Designing a minibinder against beta-lactamase

The target is a beta-lactamase from Gammaproteobacteria.

Target sequence: MKRVFAALLMLCTTLVDADDWQDSPAVAALFRAQNISGTFVVYDVSANQMIGFDHHRANLRYPPAATFNLPHTLIGLSTGSVSDLDDSRSLDISLREALISHDPDAYQTLARLIGPIQMQWHLSALIYGNREFGSVLDTFWHDGPLQISAIEQVRFLSLLSRDALPFSREILSDVRELVLQEQGDDWRLYAISGIDEASGTGVGWWVGWLTRGEQLYTFALNLDVNNESDITQQVQLGRKSLTAMGLLELK

Starting binder sequence: MRKAKLTREEIIEIAKKYGIPKLVEVLEEIPLDIAEGIVFFYMFLSKKKSKEELKELADRHYDYLKNR

In silico complex, binder last:
């Protein structure tokens, strides 16, 4: 590449590239000990720094699967496709229940109510992954048109966990509390999992954020799954990785 | 990959018209198809929300887009 071209790329990357990556040897050891192909990234929001294992894989995009349910709920409320989290009339279940239970039929119906025009505008406003949903409106987060990387997940979650997305603060607060998994005196762990179950070559996700006092960390794990994979594998490895980074306590 | 139908200049004029001029700085620099989607997002919201509400959302959205 020409030197002038490199100088322009450096200027552009300082405006849009915030990927200040540091390898975690401890996390790498966890993945290697279990012979797992995957990535784990933590974004330290205050330091504007990413720490993790497999920087290359952390930049590869995969279908978000049920992890899309989180932004999808926000979009449904924003468009007025469902009037509030407890309204069950449009979906035959409330969004509160659908998000907690990962109800696939509810989210398929929600995508149809939102429609392709509003979905496109919202995916663009969120800059969510590749923003592609193809021609099949009600399965695109599972079957591959929509894809997102682990790095893109942690950046998106850093905005959801703070009131930085273009939704009402009440909507953001209410939806965040639905994915609370565990808490202690001065910390809270929020997370959602998902799995792309296509023909034994899918990807499992565990993504979320951790607050500790005033500190905020967002995280994303993905790994290859097959017919023999333990469905809880991504959660277990993710929690071990957080512990190895000193973000969760040893048991 | 979706192609934008509007020019950058048209997108900027829409942002000014619909009361989100703070976003202009970011809309000048991001990919054109994303910028188009953002202004249509705010055009849609303008039919439901007050100018004060749009400004509040746009202020927070600016912080997101600038700090990615």
């Amino acid at each position: 590449m020409k030197r002038v071209f490199a100088a322009l790329l450096m200027l552009c990357t300082t405006l849009v590239d915030a990927d200040d990556w540091q390898d975690s040897p401890a996390v790498a050891a966890l993945f290697r000990a279990q012979n797992i192909s995957g990535t784990f990234v933590v974004y330290d929001v205050s330091a504007n720094q990413m720490i993790g294992f497999d920087h290359h894989r952390a930049n590869l995009r995969y279908p978000p699967a049920a992890t899309f349910n989180l932004p999808h709920t926000l979009i449904g409320l924003s468009t007025g496709s469902v009037s509030d989290l407890d309204d069950s009339r449009s979906l035959d279940i409330s969004l509160r229940e659908a998000l907690i239970s990962h109800d696939p039929d509810a989210y398929q119906t929600l995508a149809r109510l939102i429609g392709p025009i509003q979905m496109q505008w919202h995916l663009s406003a969120l800059i969510y992954g590749n923003r592609e949903f193809g021609s099949v409106l009600d399965t695109f987060w599972h079957d591959g048109p929509l894809q997102i990387s682990a790095i893109e997940q942690v950046r998106f979650l850093s905005l959801l966990s703070r009131d930085a997305l273009p939704f009402s603060r009440e909507i953001l607060s209410d939806v965040r509390e639905l994915v609370l998994q565990e808490q202690g005196d001065d910390w809270r762990l929020y997370a959602i999992s998902g799995i792309d179950e296509a023909s034994g070559t899918g990807v499992g996700w565990w993504v979320g954020w951790l607050t500790r006092g005033e500190q905020l960390y967002t995280f994303a794990l993905n790994l290859d799954v097959n017919n023999e994979s333990d469905i809880t594998q991504q959660v277990q490895l993710g929690r071990k990785s957080l512990t190895a980074m000193g973000l969760l306590e040893l048991k | 990959m979706r192609k934008a139908k509007l020019t950058r200049e048209e997108i900027i004029e829409i942002a000014k018209k619909y009361g989100i001029p703070k976003l202009v700085e970011v809309l000048e620099e991001i990919p054109l198809d994303i910028a188009e989607g953002i202004v249509f997002f705010y055009m849609f919201l303008s039919k439901k929300k007050s100018k004060e509400e749009l400004k509040e959302l746009a202020d927070r959205h600016y912080d997101y887009l600038k700090n990615r």

Every structure and ranking here comes from computational prediction, and no affinity has been measured.

What happens when the binder's fourth helix takes Glu56His + Arg60Gln? The design ranks lower than the start. Glu56 forms a salt bridge with target Arg169, which His56 does not replace. Arg60 hydrogen-bonds to the target backbone at Asp163, Leu165 and Phe167, while the shorter, neutral Gln60 reaches only the first two. Either loss could matter, and the start remains the running best.

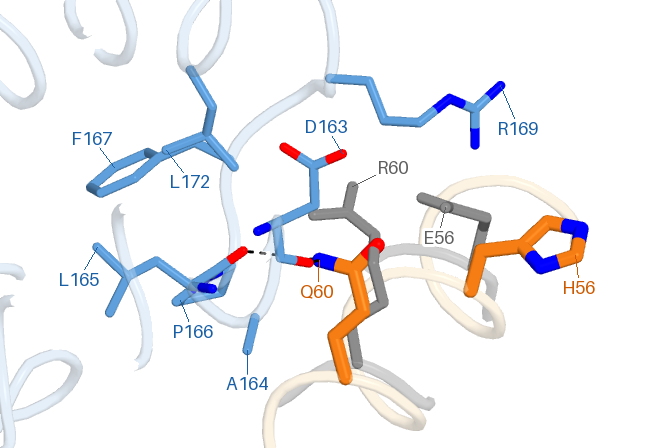
Glu56His + Arg60Gln near target Asp163, Leu165, Phe167 and Arg169, with old side chains gray, new ones orange and target residues blue. The close-ups each come from a single predicted structure, whose polar contacts are dashed; the discussion ignores those that don't recur across predictions.

How does the binder respond to Ile34Val + Lys48Arg in its third helix, plus Leu57Ile in its fourth? It ranks about level with the start, which is retained. Val34 preserves the contacts with target Ile127 and Arg131. Arg48 gives up lysine's hydrogen bond to the backbone of target Thr79, and Ile57 keeps target Pro166 but loses Phe167. Together, these conservative swaps appear tolerated.

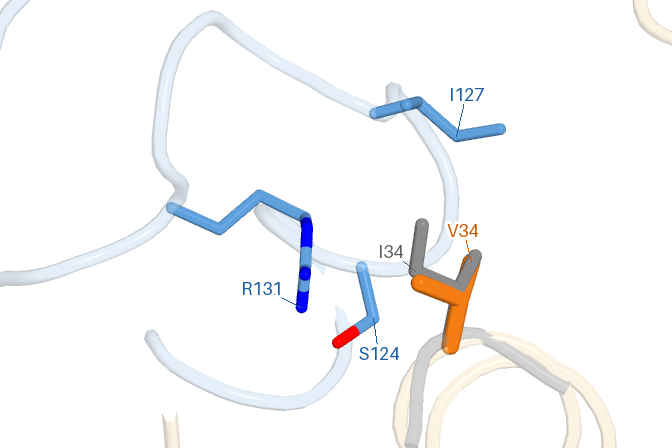
Ile34Val beside target Ser124, Ile127 and Arg131.

What about Glu29Asn + Phe40Leu + Leu65Ala, spread over three binder helices? This design ranks far lower and is set aside. Glu29 has no lasting target contact, but Phe40 rests against target Trp121 and Leu65 against Ile127. Shrinking both may remove hydrophobic support, although the new complex is too uncertain to show it.

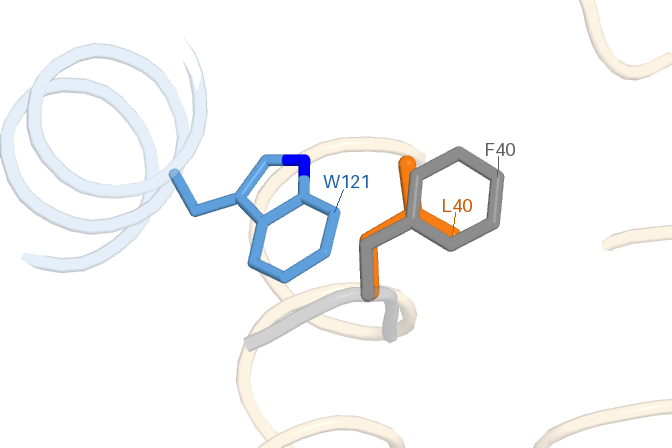
Phe40Leu beside target Trp121.

Where does Met1Phe + Lys66Glu, near the binder's two ends, place the design? It ranks lower, so the start stays. A backbone hydrogen bond from Met1 to target Glu132 gives way to simple contact between Phe1 and that residue. Position 66 reverses its charge but has no persistent partner in either form, so the contacts offer only a partial explanation.

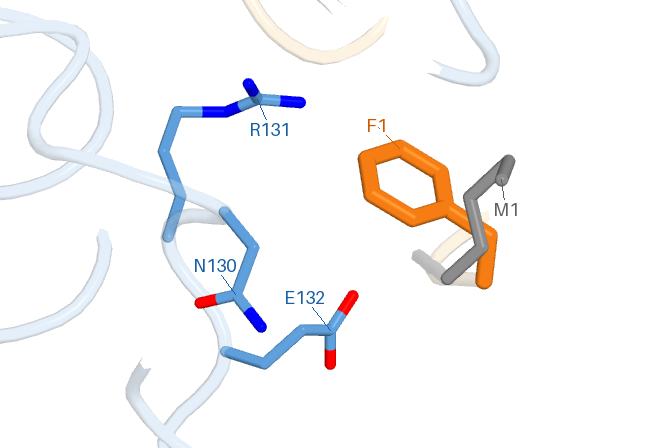
Met1Phe near target Asn130, Arg131 and Glu132.

What follows from Ile34Lys + Phe41Tyr in the binder's third helix? The design ranks far lower and is dropped, with no reliable placement on the target. Ile34 ordinarily lies against target Ile127 and Arg131, and Phe41 against His122, Ala125 and Pro166. A positive charge beside Arg131 could be costly, as could a hydroxyl in a largely nonpolar site.

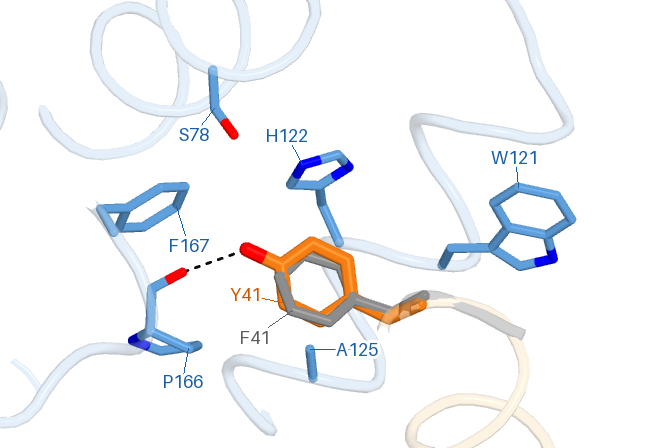
Phe41Tyr among target Trp121, His122, Ala125 and Pro166.

How does Gly37Asp + Arg68Leu, in the binder's third helix and at its C-terminus, compare? It ranks higher and becomes the running best. Gly37 only grazes target Trp121 and Ser124, whereas Asp37 presses against both and hydrogen-bonds to Ser124. Leu68 keeps arginine's contact with target Ile127, now with a wholly nonpolar side chain. Either mutation may account for the gain, which comes despite losing the bond from binder Met1 to target Glu132.

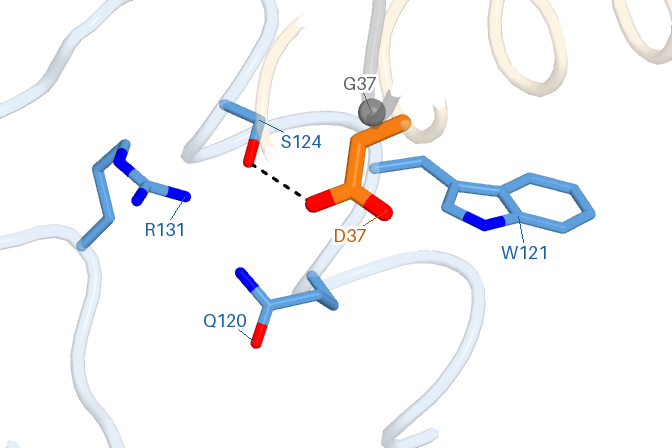
Gly37Asp near target Gln120, Trp121, Ser124 and Arg131.

What does Phe44Arg + Arg60Lys + Leu65Val do in the binder's third and fourth helices? It ranks far lower than the running best and is discarded. Phe44 loses the ring that covers target Thr79, Gln118 and Trp121, lysine offers fewer hydrogen-bonding groups than Arg60, and valine has less reach toward target Ile127. These are only possible causes, since the prediction settles on no dependable arrangement.

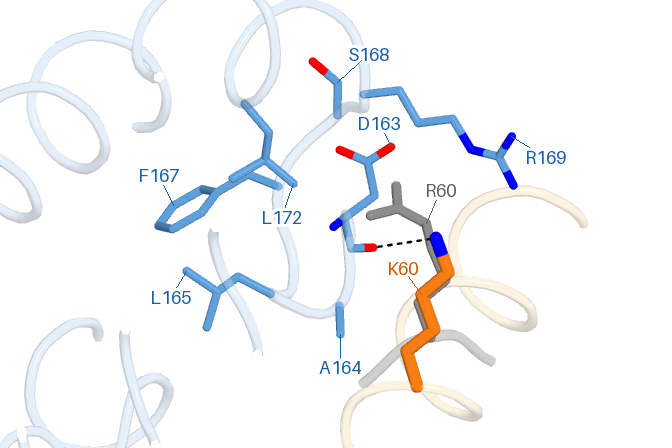
Arg60Lys near target Asp163, Leu165, Phe167 and Arg169.

And the binder mutation Arg60Gln by itself? The design ranks far lower, leaving the running best unchanged. Gln60 still bonds to the target backbone at Leu165 and Phe167, but misses Asp163. Arginine's long, branched donor group seems to suit this loop's carbonyls despite the positive target Arg169 nearby, though the contact change looks small for so large a drop.

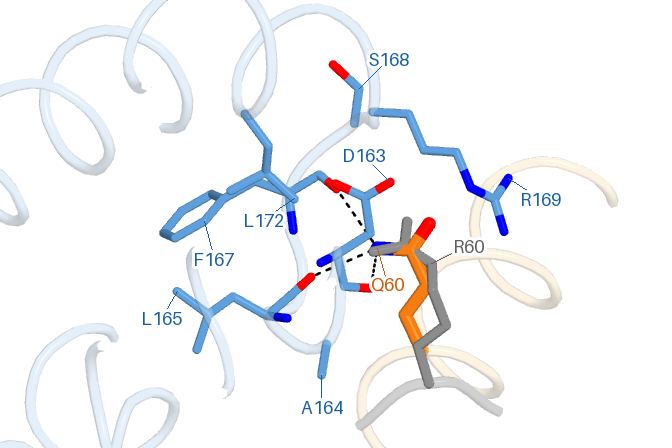
Arg60Gln beside target Asp163, Leu165, Phe167 and Arg169.

What comes of Ile20Val + Pro21Glu + Glu56Asp, in a loop and the second and fourth helices of the binder? The design ranks higher, and all three mutations are carried forward. Positions 20 and 21 have no regular target contacts before or after. Asp56 holds the salt bridge to target Arg169 with a shorter side chain, and binder Asp37 gains a hydrogen bond to target Gln120. A subtle adjustment of fit is plausible, but no single mutation can be credited.

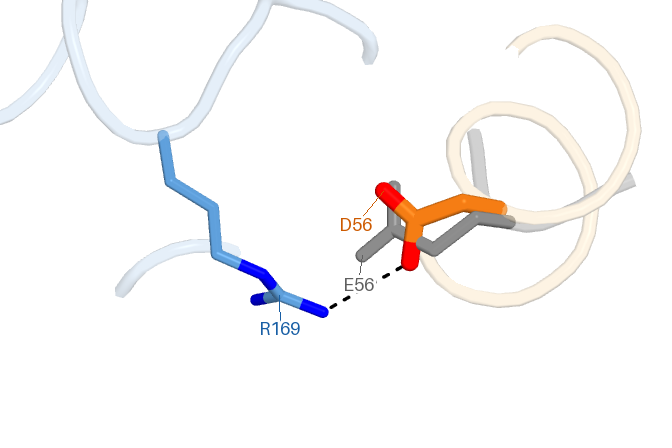
Glu56Asp beside target Arg169.

How does the binder's fourth helix fare with Arg60Ile + Tyr64Leu? The design ranks about the same, and the running best stands. Ile60 exchanges arginine's backbone bonds for contact with target Ala164 and Leu165. Leu64 stays against target Leu159 but cannot make tyrosine's hydrogen bond to the Leu126 backbone. Binder Asp56 and Asp37 also lose their links to target Arg169 and Gln120. Nonpolar contact may compensate for these losses, and Arg60 is evidently replaceable in some settings.

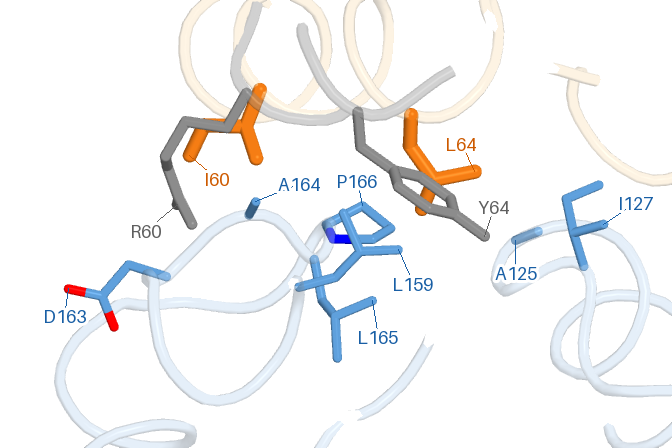
Arg60Ile + Tyr64Leu near target Ile127, Leu159, Ala164 and Leu165.

What is the effect of Phe40Glu in the binder's third helix? The design ranks lower and is not kept. Glu40 still touches target Trp121, while binder Asp37 loses its bond to target Gln120. A charged carboxylate is probably a poorer partner for tryptophan's broad aromatic face than a phenyl ring is.

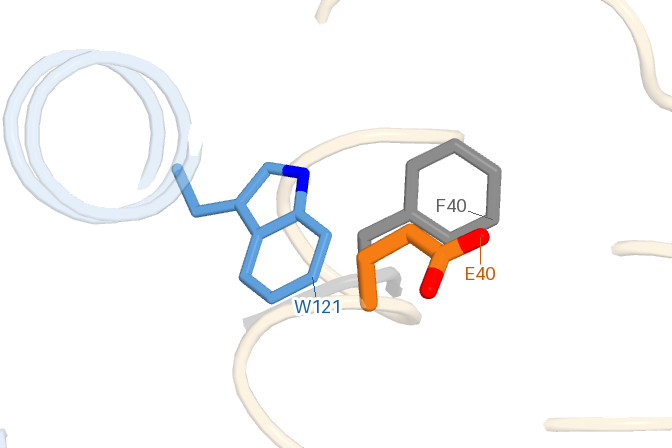
Phe40Glu against target Trp121.

Where does Arg2Leu + Leu57Met + Arg60Pro, in the binder's N-terminal loop and fourth helix, land? It ranks far lower and is left behind. Leu2 loses arginine's contact with target Gln120, while Met57 retains Pro166 and Phe167. Pro60 touches target Ala164 but makes none of arginine's bonds, and proline may distort the helix. Binder Asp37, Phe44 and Asp56 also lose links to target Gln120, Thr79 and Arg169, respectively.

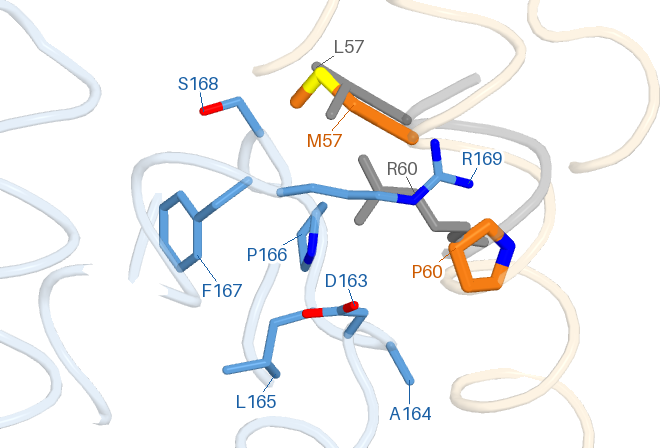
Arg60Pro + Leu57Met along the target stretch from Asp163 to Arg169.

What about Glu29Ile + His61Lys in the binder's second and fourth helices? This pair ranks far lower and is not adopted. Position 29 still lacks a stable target contact. Lys61 keeps histidine's hydrogen bond to the backbone of target Ala125, but lies against Ile127 instead of Ala125 and Pro166. The binder shifts, and its Asp37 and Tyr64 lose their bonds to target Gln120 and Leu126. Histidine's compact ring may help seat the helix.

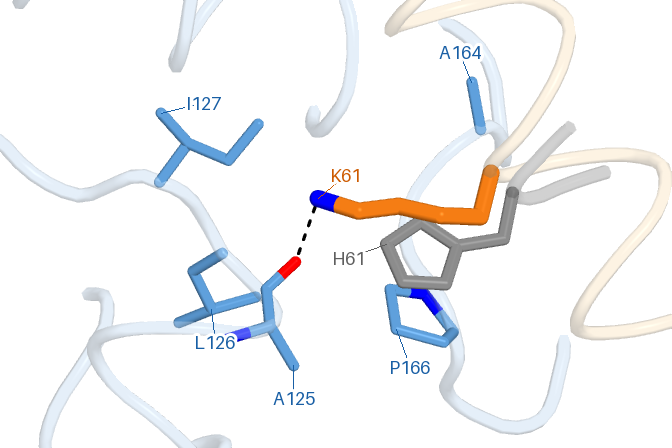
His61Lys near target Ala125, Ile127 and Pro166.

How does Arg2Ile + Asp33Trp + Phe40Met, in the binder's N-terminal loop and third helix, turn out? It ranks lower, so the running best holds. Ile2 loses contact with target Gln120, Trp33 touches target Arg131 without aspartate's salt bridge, and Met40 meets target Trp121 without a ring. Binder Ile34 also parts from Arg131, and Asp37 loses its Gln120 bond. The missing charge pair is one plausible cause among several.

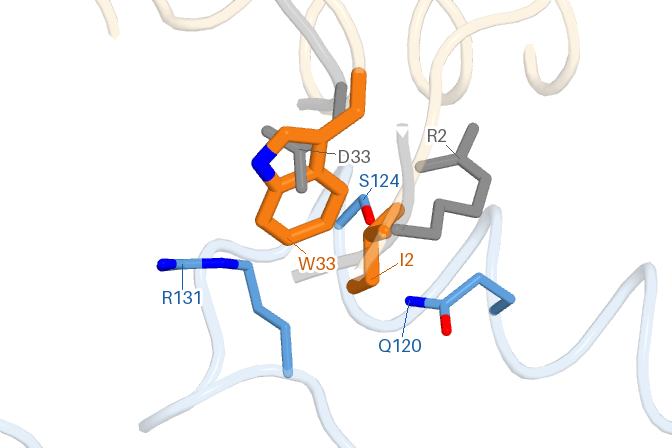
Asp33Trp + Arg2Ile near target Gln120, Ser124 and Arg131.

What happens with Tyr64Met in the binder's fourth helix? The design ranks higher and takes over as the running best. Tyr64 touches target Leu159 and hydrogen-bonds to the Leu126 backbone. Met64 gives up that bond but nestles against Leu126, Ile127 and Leu159 together. A flexible, nonpolar side chain appears to fit this hydrophobic patch well enough to outweigh the lost bond.

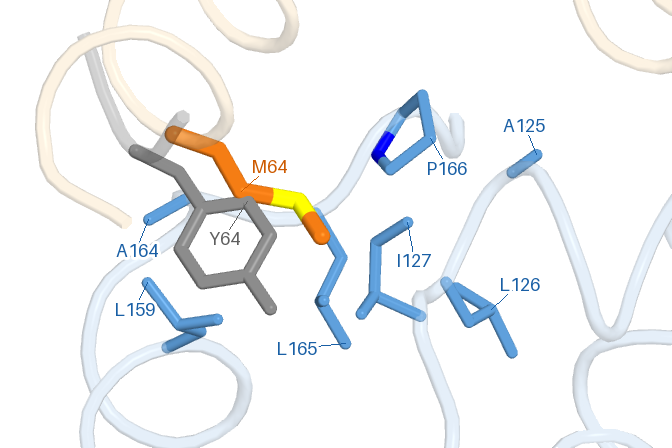
Tyr64Met among target Leu126, Ile127 and Leu159.

What does Asp37Leu + Met64Ile bring to the binder's third and fourth helices? The design ranks far lower and is passed over. Leu37 loses aspartate's contacts with target Gln120, Trp121 and Ser124, including the Ser124 hydrogen bond. The binder moves, leaving Ile64 against target Arg162, away from the hydrophobic patch. Binder Asp33 loses its salt bridge to target Arg131, and Ile34 its contact with Ile127. Either the missing polar group or isoleucine's stiffer, branched shape could unsettle the fit.

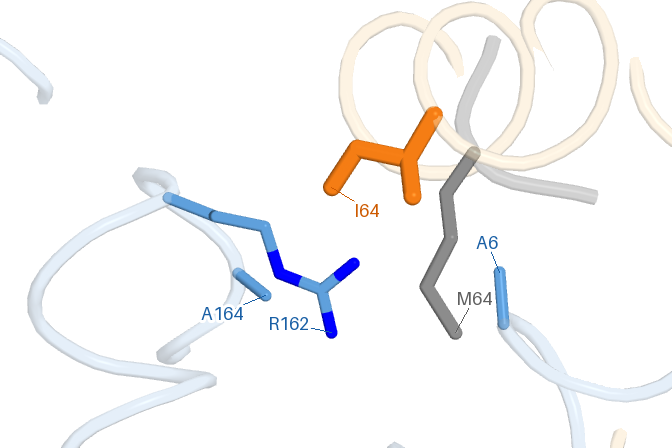
Met64Ile near target Ala6, Arg162 and Ala164, with the old binder laid onto the new pose.

And Leu68Trp at the binder's C-terminus? Its rank is essentially unchanged, and Leu68 stays. Trp68 keeps the contact with target Ile127 and extends to Arg155 and Leu159, but binder Ile34 loses its own contact with Ile127. The larger ring may simply trade contact in one place for contact in another.

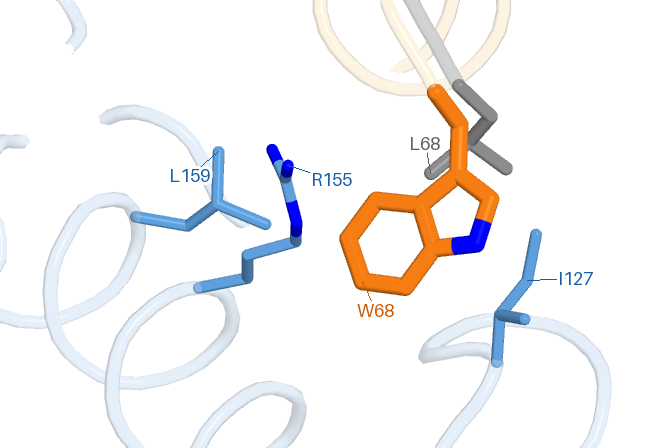
Leu68Trp beside target Ile127, Arg155 and Leu159.

The best design overall carries Ile20Val + Pro21Glu + Gly37Asp + Glu56Asp + Tyr64Met + Arg68Leu. It ranks far higher than the start, and its interface is predicted with confidence.

Final binder sequence: MRKAKLTREEIIEIAKKYGVEKLVEVLEEIPLDIAEDIVFFYMFLSKKKSKEELKDLADRHYDMLKNL

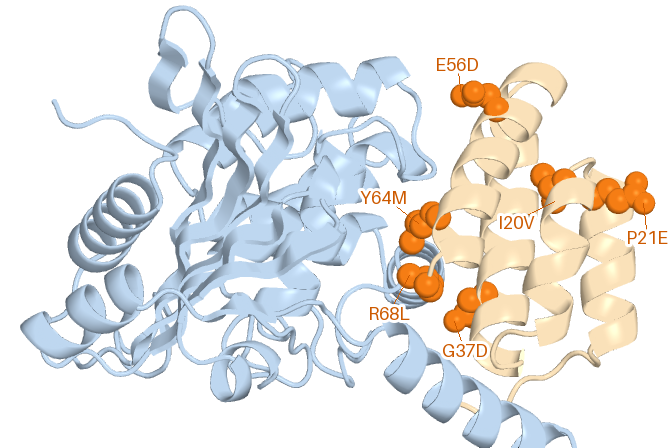
The whole final complex, with the target pale blue, the binder pale orange and side chains that differ from the start as orange spheres.

The predictions favor a binder whose third and fourth helices cover the target's nonpolar surface. Aromatic rings at binder positions 40, 41 and 44 lie over target Trp121, His122, Ala125 and their neighbors, although only position 40 is tested alone. Binder Leu57 and His61 meet target Pro166, and Ile34, Met64, Leu65 and Leu68 gather around target Ile127. Methionine is preferred to tyrosine at position 64, while valine at 34, isoleucine at 57 and tryptophan at 68 appear tolerated.

Around this core, the predictions favor well-placed polar groups: acids at binder positions 33 and 56 facing target Arg131 and Arg169, and Asp37 bonding to target Ser124. Arginine at binder position 60 suits the backbone of the target loop from Asp163 to Phe167, though isoleucine holds level when paired with Leu64.

The clearest changes to avoid in the binder are glutamate at 40 and glutamine at 60, each of which ranks lower on its own. Evidence from combined mutations also argues for caution with lysine at 34 or 61, tyrosine at 41, arginine at 44, proline at 60, smaller side chains at 65, and replacing the acids at 33, 37 or 56 with uncharged residues.